Biochemist: A phenylalanine sits at one end of a largely hydrophobic site on our target, a response regulator receiver protein from Sediminispirochaeta.

The target sequence is: MSTILVIDDNDSYRAMLTMFLTEKEFMVIQADNGKSGWKLLHNQKPNLVILDIVMPDQEGIETLIQLRKEYPRLPVIAISGGGKIGPDNYLKLAKAFGADETFEKPVSNTVLLSAIRTLLEP

The starting minibinder is: QELNKENAFVVILLINILRRISVDVDRERLERIKRQLEEAEDNGDLLDAVEDFIDYLEEALKKGEDPDLSRPILKIAREVEREVEEEMQ

Backbone model:
Amino acid sequence: MSTILVIDDNDSYRAMLTMFLTEKEFMVIQADNGKSGWKLLHNQKPNLVILDIVMPDQEGIETLIQLRKEYPRLPVIAISGGGKIGPDNYLKLAKAFGADETFEKPVSNTVLLSAIRTLLEP
Amino acid sequence: QELNKENAFVVILLINILRRISVDVDRERLERIKRQLEEAEDNGDLLDAVEDFIDYLEEALKKGEDPDLSRPILKIAREVEREVEEEMQ
């Protein structure tokens, strides 16, 4: 059974992802900011991270950079809504800093599940 | 000609990331570049600031300062430079 860490400051969207992924029989751990997400990552060692890039004070991009540095093999799916530079620019930044997949919010459940299963393959 | 506001904000964000994460930053120089971006009125002003930021990053890389951070930032900064130059033509 694979464990997925969801880091997203939007309570409703985070809950919806958690419900969906739990229904698909993943173990889901949640964080609403980069700092608590980082702590859970160290303590729980998830198999994949879904990370909201658009969090306050560049926290999403900073978390991605630190994650790639310390856990270079851990798959990361970056998701982005709006924001000052628009979702396309946030997704380009996420890809440049090493996200394995990038999606604009809201991401289709089918597309997200397919990406998760692909990235979890040995 | 016209100021590409999204690209100006991208570069400001990259400067903020450097200031928060990098150990070896020239904070005053980065702040001056950030002010150039904030005060830019057209793509000429933007291009000047982006070129100053590229120079900063190239110098940092020559000194071996945070290459895993500076190298991808430099790549993005050069992409912004190309986009702004194309818009001015």

How do they meet?

Structural biologist: All structures and binding effects here are model predictions, not experimental findings. That phenylalanine, target Phe97, meets Leu14 on the binder's first helix and Pro72, Ile73 and Ile76 on its fourth. The same helices cover target Ile61, Ile65 and Leu93, while binder Arg20 forms a salt bridge with target Glu62.

Biochemist: What happens with Val10Thr + Pro72Gly in the binder?

Structural biologist: The model makes this design far less likely to bind, so the start remains the running best. On helix 1, Val10 rests against target Ile85 and Asn89, which threonine only grazes. On helix 4, glycine gives up most of proline's contact with target Phe97. Either mutation could be responsible.

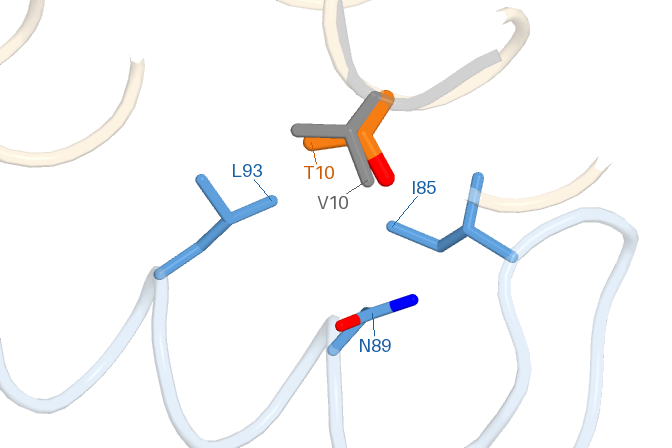
Val10Thr is shown with the old side chain gray, the new one orange, and target Ile85, Asn89 and Leu93 blue. The close-ups each come from a single predicted structure, whose polar contacts are dashed; the text counts only contacts that most of the models share.

Biochemist: How about Glu6Ile + Leu13Phe + Arg20Tyr, all on helix 1?

Structural biologist: Predicted binding becomes much less likely. Position 6 stays peripheral, and Phe13 adds target Ile61 and Ile85 to leucine's contacts. Tyr20 still touches target Glu62 but lacks the charge for a salt bridge, and the binder loses packing against target Lys84 and Ile65. Those losses may outweigh the ring's added reach.

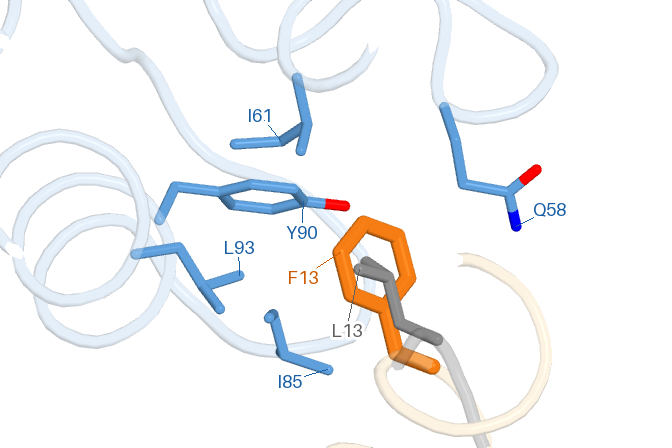
Leu13Phe is shown with target Gln58, Ile61, Ile85, Tyr90 and Leu93.

Biochemist: And Phe9Leu + Glu51Arg + Ile76Val?

Structural biologist: This design is more likely to bind, by the model, and becomes the running best. Leu9 on helix 1 only brushes target Lys84, where phenylalanine lies snugly. Position 51 on helix 3 has no lasting target contact either way. Val76 keeps target Leu93 but lets go of Ala96 and Phe97, while binder Leu14 gains Leu93. Smaller side chains may let the helices settle differently, though no mutation earns the credit alone.

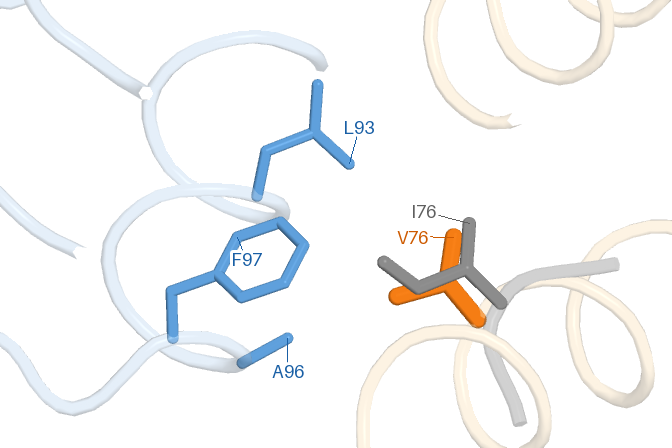
Ile76Val is shown with target Leu93, Ala96 and Phe97.

Biochemist: On that background, what does Glu6Trp + Pro72Leu do?

Structural biologist: It leaves the design far less likely to bind, according to the model. In the running best, Glu6 hydrogen-bonds to target Asn89 and Pro72 lies against target Phe97. Both replacements are bulkier, but the mutant cannot be placed reliably on the target, so there are no new contacts to explain the result.

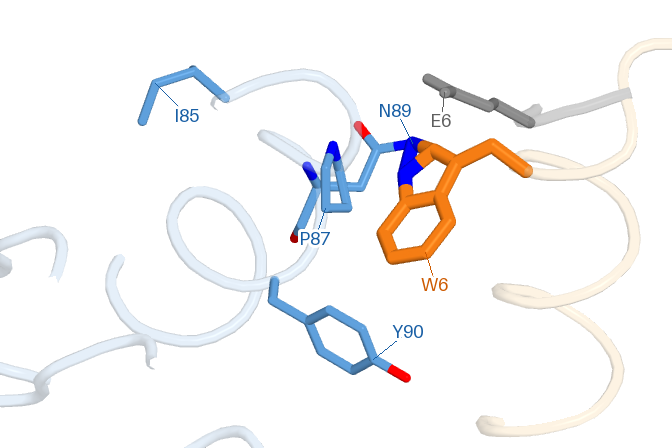
Glu6Trp is shown with target Ile85, Pro87, Asn89 and Tyr90.

Biochemist: What about Val10Thr + Ile21Met?

Structural biologist: The modelled chance of binding rises, and both mutations carry forward. Threonine is about valine's size but has a hydroxyl, and Thr10 trades contact with target Ile85 for a hydrogen bond to target Asn89. Binder Asn7 also bonds to Asn89, while Glu6 gives up its earlier bond. Further along helix 1, Met21 keeps isoleucine's contacts with target Glu62 and Ile65. Binder Pro72 gains target Ala96, and binder Glu79 gains target Lys92. Threonine's earlier setback may therefore reflect Pro72Gly or the different background.

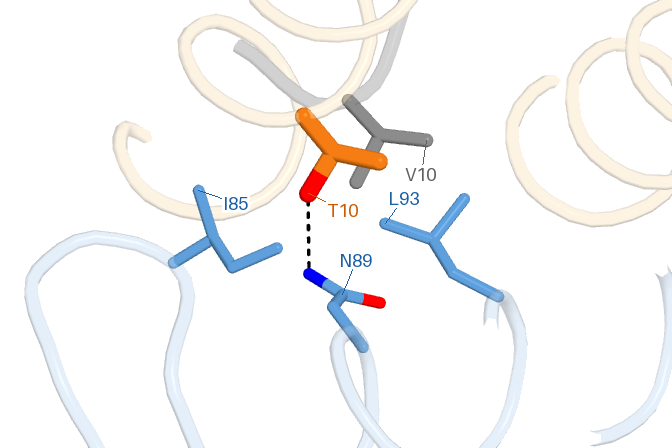
Val10Thr is shown with target Ile85, Asn89 and Leu93.

Biochemist: How does Glu6Leu + Leu13Phe fare?

Structural biologist: It is less likely to bind, by the model. Leu6 keeps contact with target Ile85 but lacks Glu6's backbone hydrogen bond to target Asn89, and binder Asn7 loses its bond there too. Phe13 leaves target Gln58 for Ile61, Ile85, Tyr90 and Leu93. The extra hydrophobic contact may not repay the lost polar bonds.

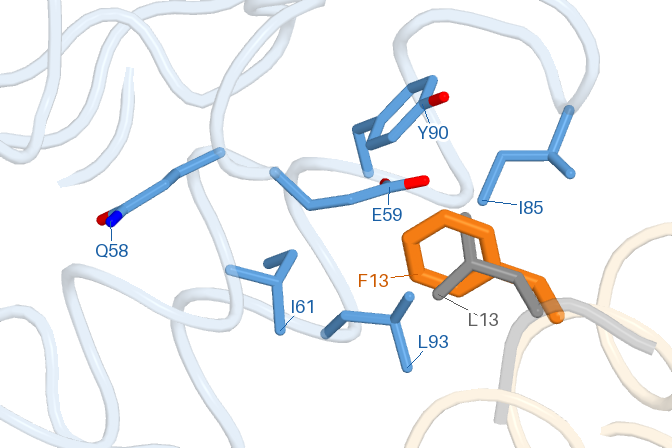
Leu13Phe is shown among target Gln58, Glu59, Ile61, Ile85, Tyr90 and Leu93.

Biochemist: And Leu69Val + Glu79Arg on helix 4?

Structural biologist: The predicted likelihood of binding falls sharply. Binder Leu69 sits against target Ile65, which the shorter valine hardly reaches. Arg79 puts a positive charge beside target Lys92, where glutamate offers a negative one. Binder Asn7 and Thr10 also lose their hydrogen bonds to target Asn89, so packing, repulsion and polar losses could all contribute.

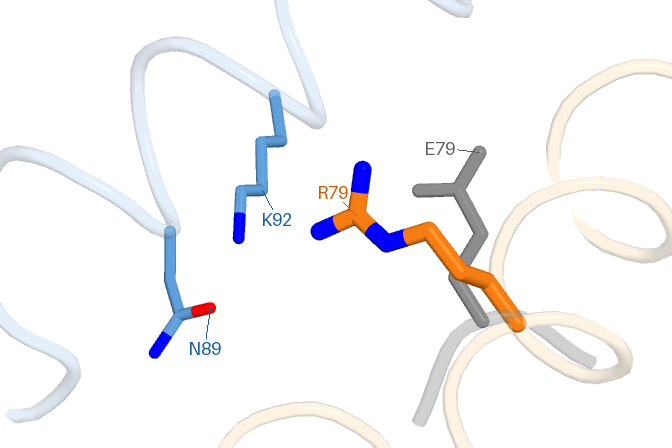
Glu79Arg is shown with target Asn89 and Lys92.

Biochemist: What comes of Asn7Thr + Glu83Lys?

Structural biologist: The model rates it less likely to bind. Asn7's hydrogen bond to target Asn89 disappears, as does the salt bridge from Glu83, on helix 4, to target Lys92. Neither replacement holds a steady contact. Threonine is plausibly too short, and lysine's charge is ill suited to another lysine.

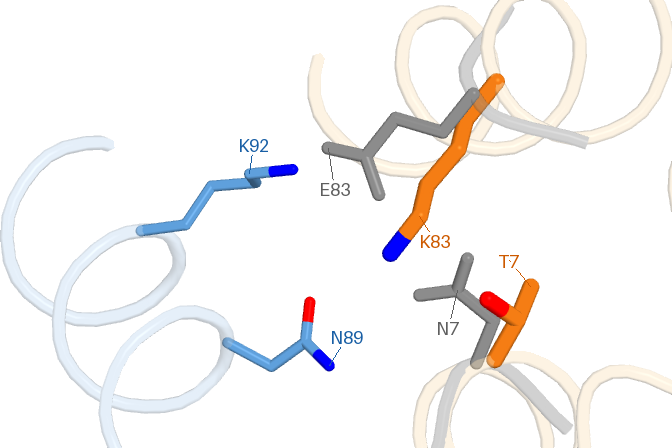
Asn7Thr + Glu83Lys is shown with target Asn89 and Lys92.

Biochemist: What about Leu13Phe + Leu69Lys?

Structural biologist: Binding is far less likely in the prediction. Phe13 keeps target Gln58 and adds Ile61, Tyr90 and Leu93. The binder's new Lys69, however, abandons target Ile65 and lies near the target's own Lys69. Exchanging a hydrophobic contact for neighbouring positive charges is a plausible cause.

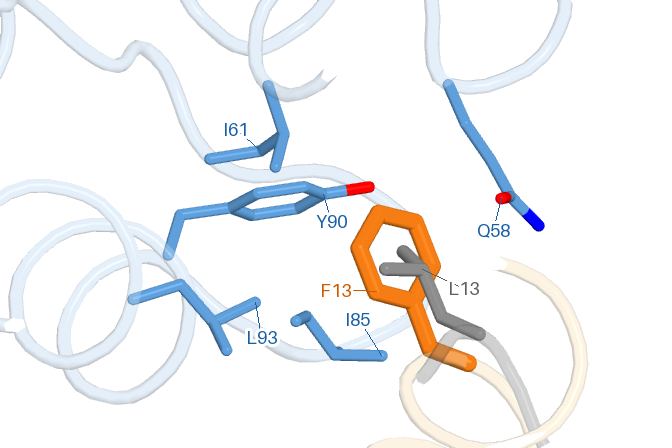
Leu13Phe is shown beside target Gln58, Ile61, Ile85, Tyr90 and Leu93.

Biochemist: And Thr10Asn + Glu79Ala?

Structural biologist: By the model, that design is much less likely to bind. The mutations replace Thr10, which touches and hydrogen-bonds to target Asn89, and Glu79, which lies alongside target Lys92. No dependable arrangement of the complex emerges, so whether asparagine could make threonine's bond stays unknown.

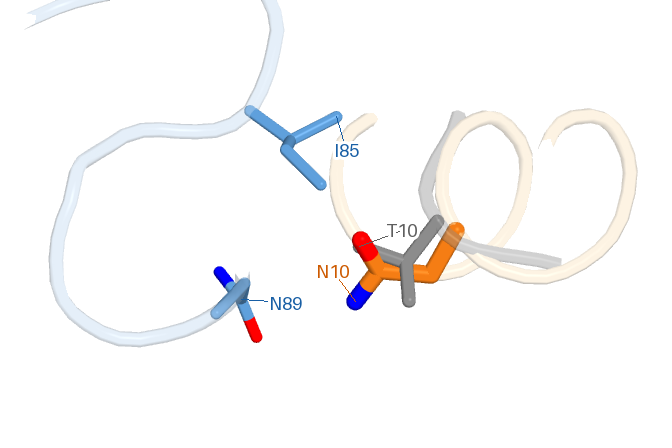
Thr10Asn is shown with target Ile85 and Asn89.

Biochemist: How does Glu6Ala + Arg20Ile compare?

Structural biologist: Its computed chance of binding is lower. Ala6 retains little of glutamate's contact with target Ile85 and Asn89. Ile20 scarcely reaches target Glu62 and cannot form arginine's salt bridge. Both sites on helix 1 lose polar interactions, and either loss may matter.

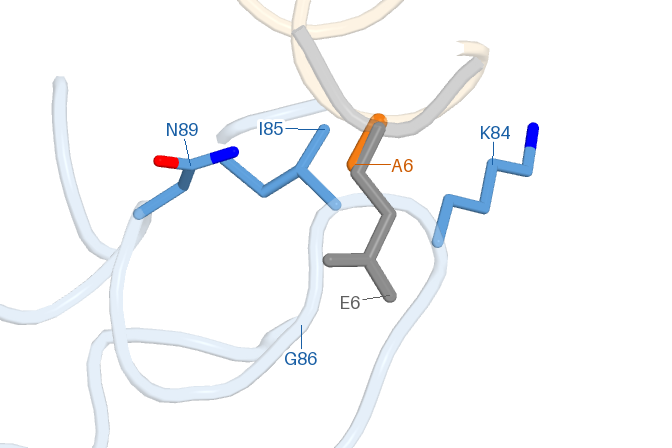
Glu6Ala is shown with target Lys84, Ile85, Gly86 and Asn89.

Biochemist: What does Lys62Arg + Ile73Ala do?

Structural biologist: The model finds it more likely to bind, making it the running best. Binder position 62, on helix 3, has no stable target contact before or after. Ala73 gives up most of isoleucine's contact with target Phe97, while binder Thr10 gains target Leu93. Less bulk on helix 4 might help helix 1 settle, but the contacts do not clearly explain the gain or say which mutation supplies it.

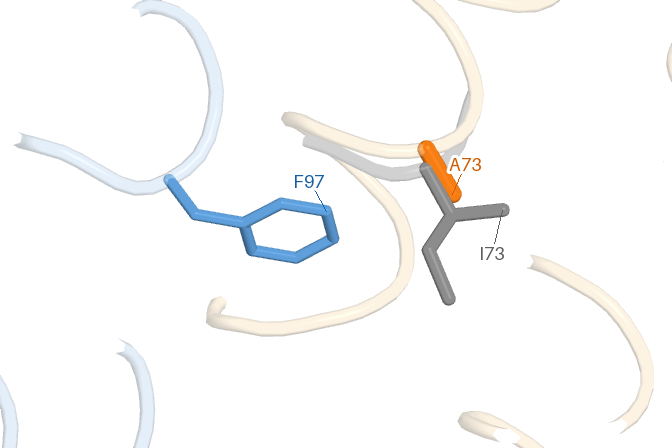
Ile73Ala is shown with target Phe97.

Biochemist: From there, what about Leu13Phe + Arg20Lys?

Structural biologist: It is about as likely to bind, by the model, and the running best stands. Lys20 preserves the salt bridge to target Glu62, suggesting that either positive side chain can serve. Phe13 adds target Ile61 and Tyr90 to leucine's partners, Gln58 and Leu93, with no net benefit for the pair.

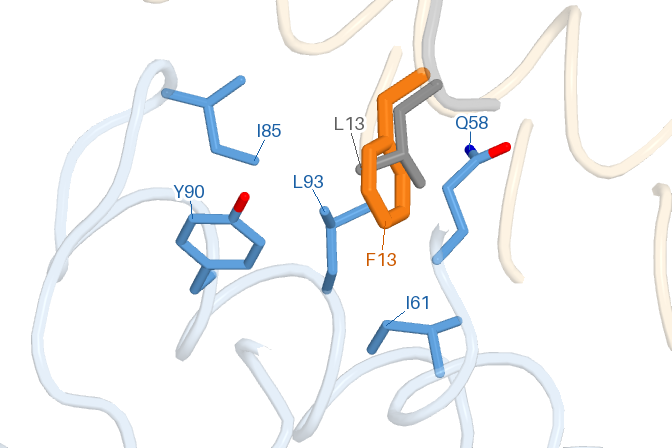
Leu13Phe is shown with target Gln58, Ile61, Ile85, Tyr90 and Leu93.

Biochemist: And Thr10Lys + Asp68Met?

Structural biologist: The modelled likelihood of binding drops steeply. Lys10 keeps threonine's partners, including a hydrogen bond to target Asn89, but binder Asn7 loses its own. On helix 4, Asp68 skims target Phe97, whereas methionine leans on target Lys69. The contacts hardly explain so large a drop, though burying lysine's charge near target Ile85 and Leu93 could be costly.

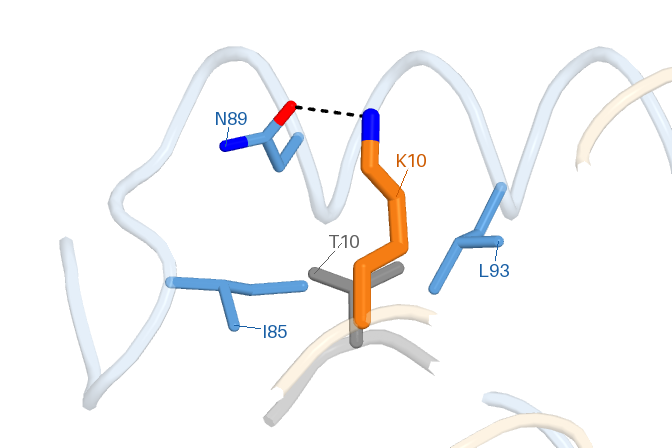
Thr10Lys is shown with target Ile85, Asn89 and Leu93.

Biochemist: What happens with Glu6Leu + Leu13Phe + Pro72Gly?

Structural biologist: This one is predicted to be less likely to bind. Leu6 keeps target Ile85, and Phe13 exchanges target Gln58 for more hydrophobic neighbours. Gly72 largely loses proline's contact with target Ala96 and Phe97, although binder Lys75 and Leu69 reach them instead. Binder Asn7's bond to target Asn89 disappears again, along with binder Thr10's contact with target Leu93, and these losses may contribute.

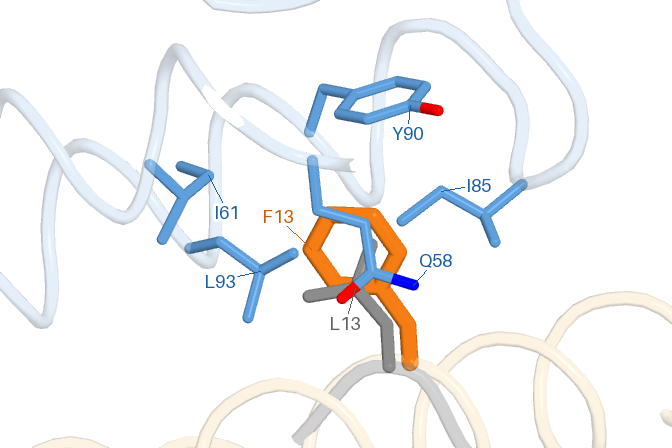
Leu13Phe is shown near target Gln58, Ile61, Ile85, Tyr90 and Leu93.

Biochemist: How about Arg20Gln + Met21Lys + Glu79Lys?

Structural biologist: Binding becomes less likely, by the model. Neutral Gln20 loses the salt bridge to target Glu62. Lys21 touches that glutamate without replacing the bridge, and loses methionine's contact with target Ile65. Lys79 lies against target Lys92, which Glu79 now only grazes, and may be repelled by it.

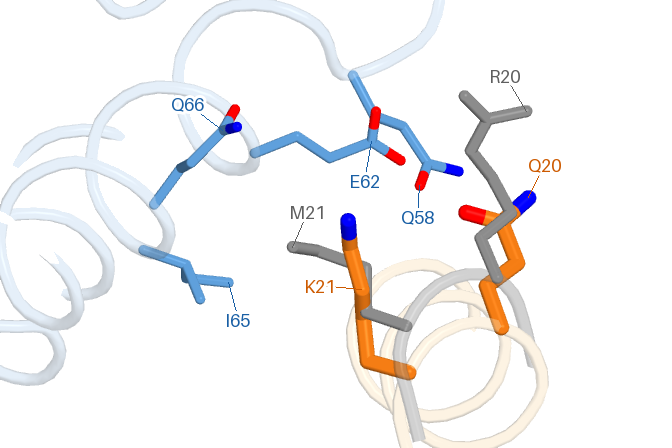
Arg20Gln + Met21Lys is shown with target Gln58, Glu62, Ile65 and Gln66.

Biochemist: Which design is best overall?

Structural biologist: The one carrying Phe9Leu + Val10Thr + Ile21Met + Glu51Arg + Lys62Arg + Ile73Ala + Ile76Val. By the model, it is far more likely to bind than the start, and its interface is predicted with confidence.

Its sequence is: QELNKENALTVILLINILRRMSVDVDRERLERIKRQLEEAEDNGDLLDAVRDFIDYLEEALRKGEDPDLSRPALKVAREVEREVEEEMQ

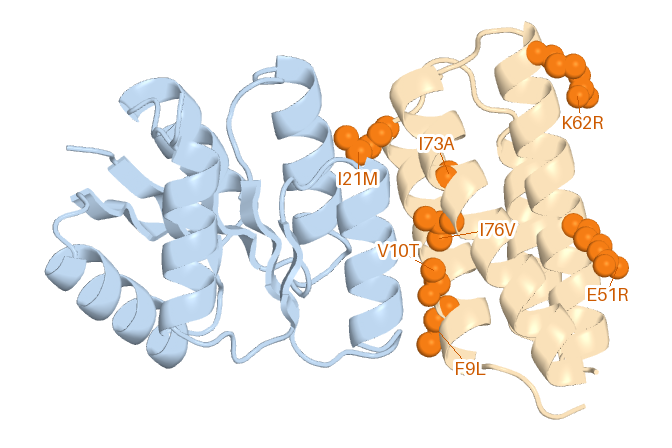
The final complex is shown with the target pale blue, the binder pale orange, and side chains that differ from the start as orange spheres.

Biochemist: So what does this target want from a binder?

Structural biologist: The predictions favor a hydrophobic face of moderately sized side chains. On binder helix 1, Leu13, Leu14, Ile17 and Met21 together cover target Ile61, Ile65, Leu93 and Phe97. On helix 4, Leu69 meets target Ile65, Pro72 meets target Ala96 and Phe97, and smaller residues suffice at 73 and 76. Around that face they favor matched polar partners: binder Asn7 and Thr10 for target Asn89, arginine or lysine at 20 for target Glu62, and glutamate at 83 for target Lys92.

Because the mutations come in groups, the cautions are inferences. The predictions disfavor designs with positive charge at binder positions 10, 21, 69, 79 or 83, a neutral residue at 20, or replacements for Glu6 or Pro72. Phenylalanine at 13 touches more of the target yet appears in no improved design, so added contact is a poor reason to give up a hydrogen bond or salt bridge.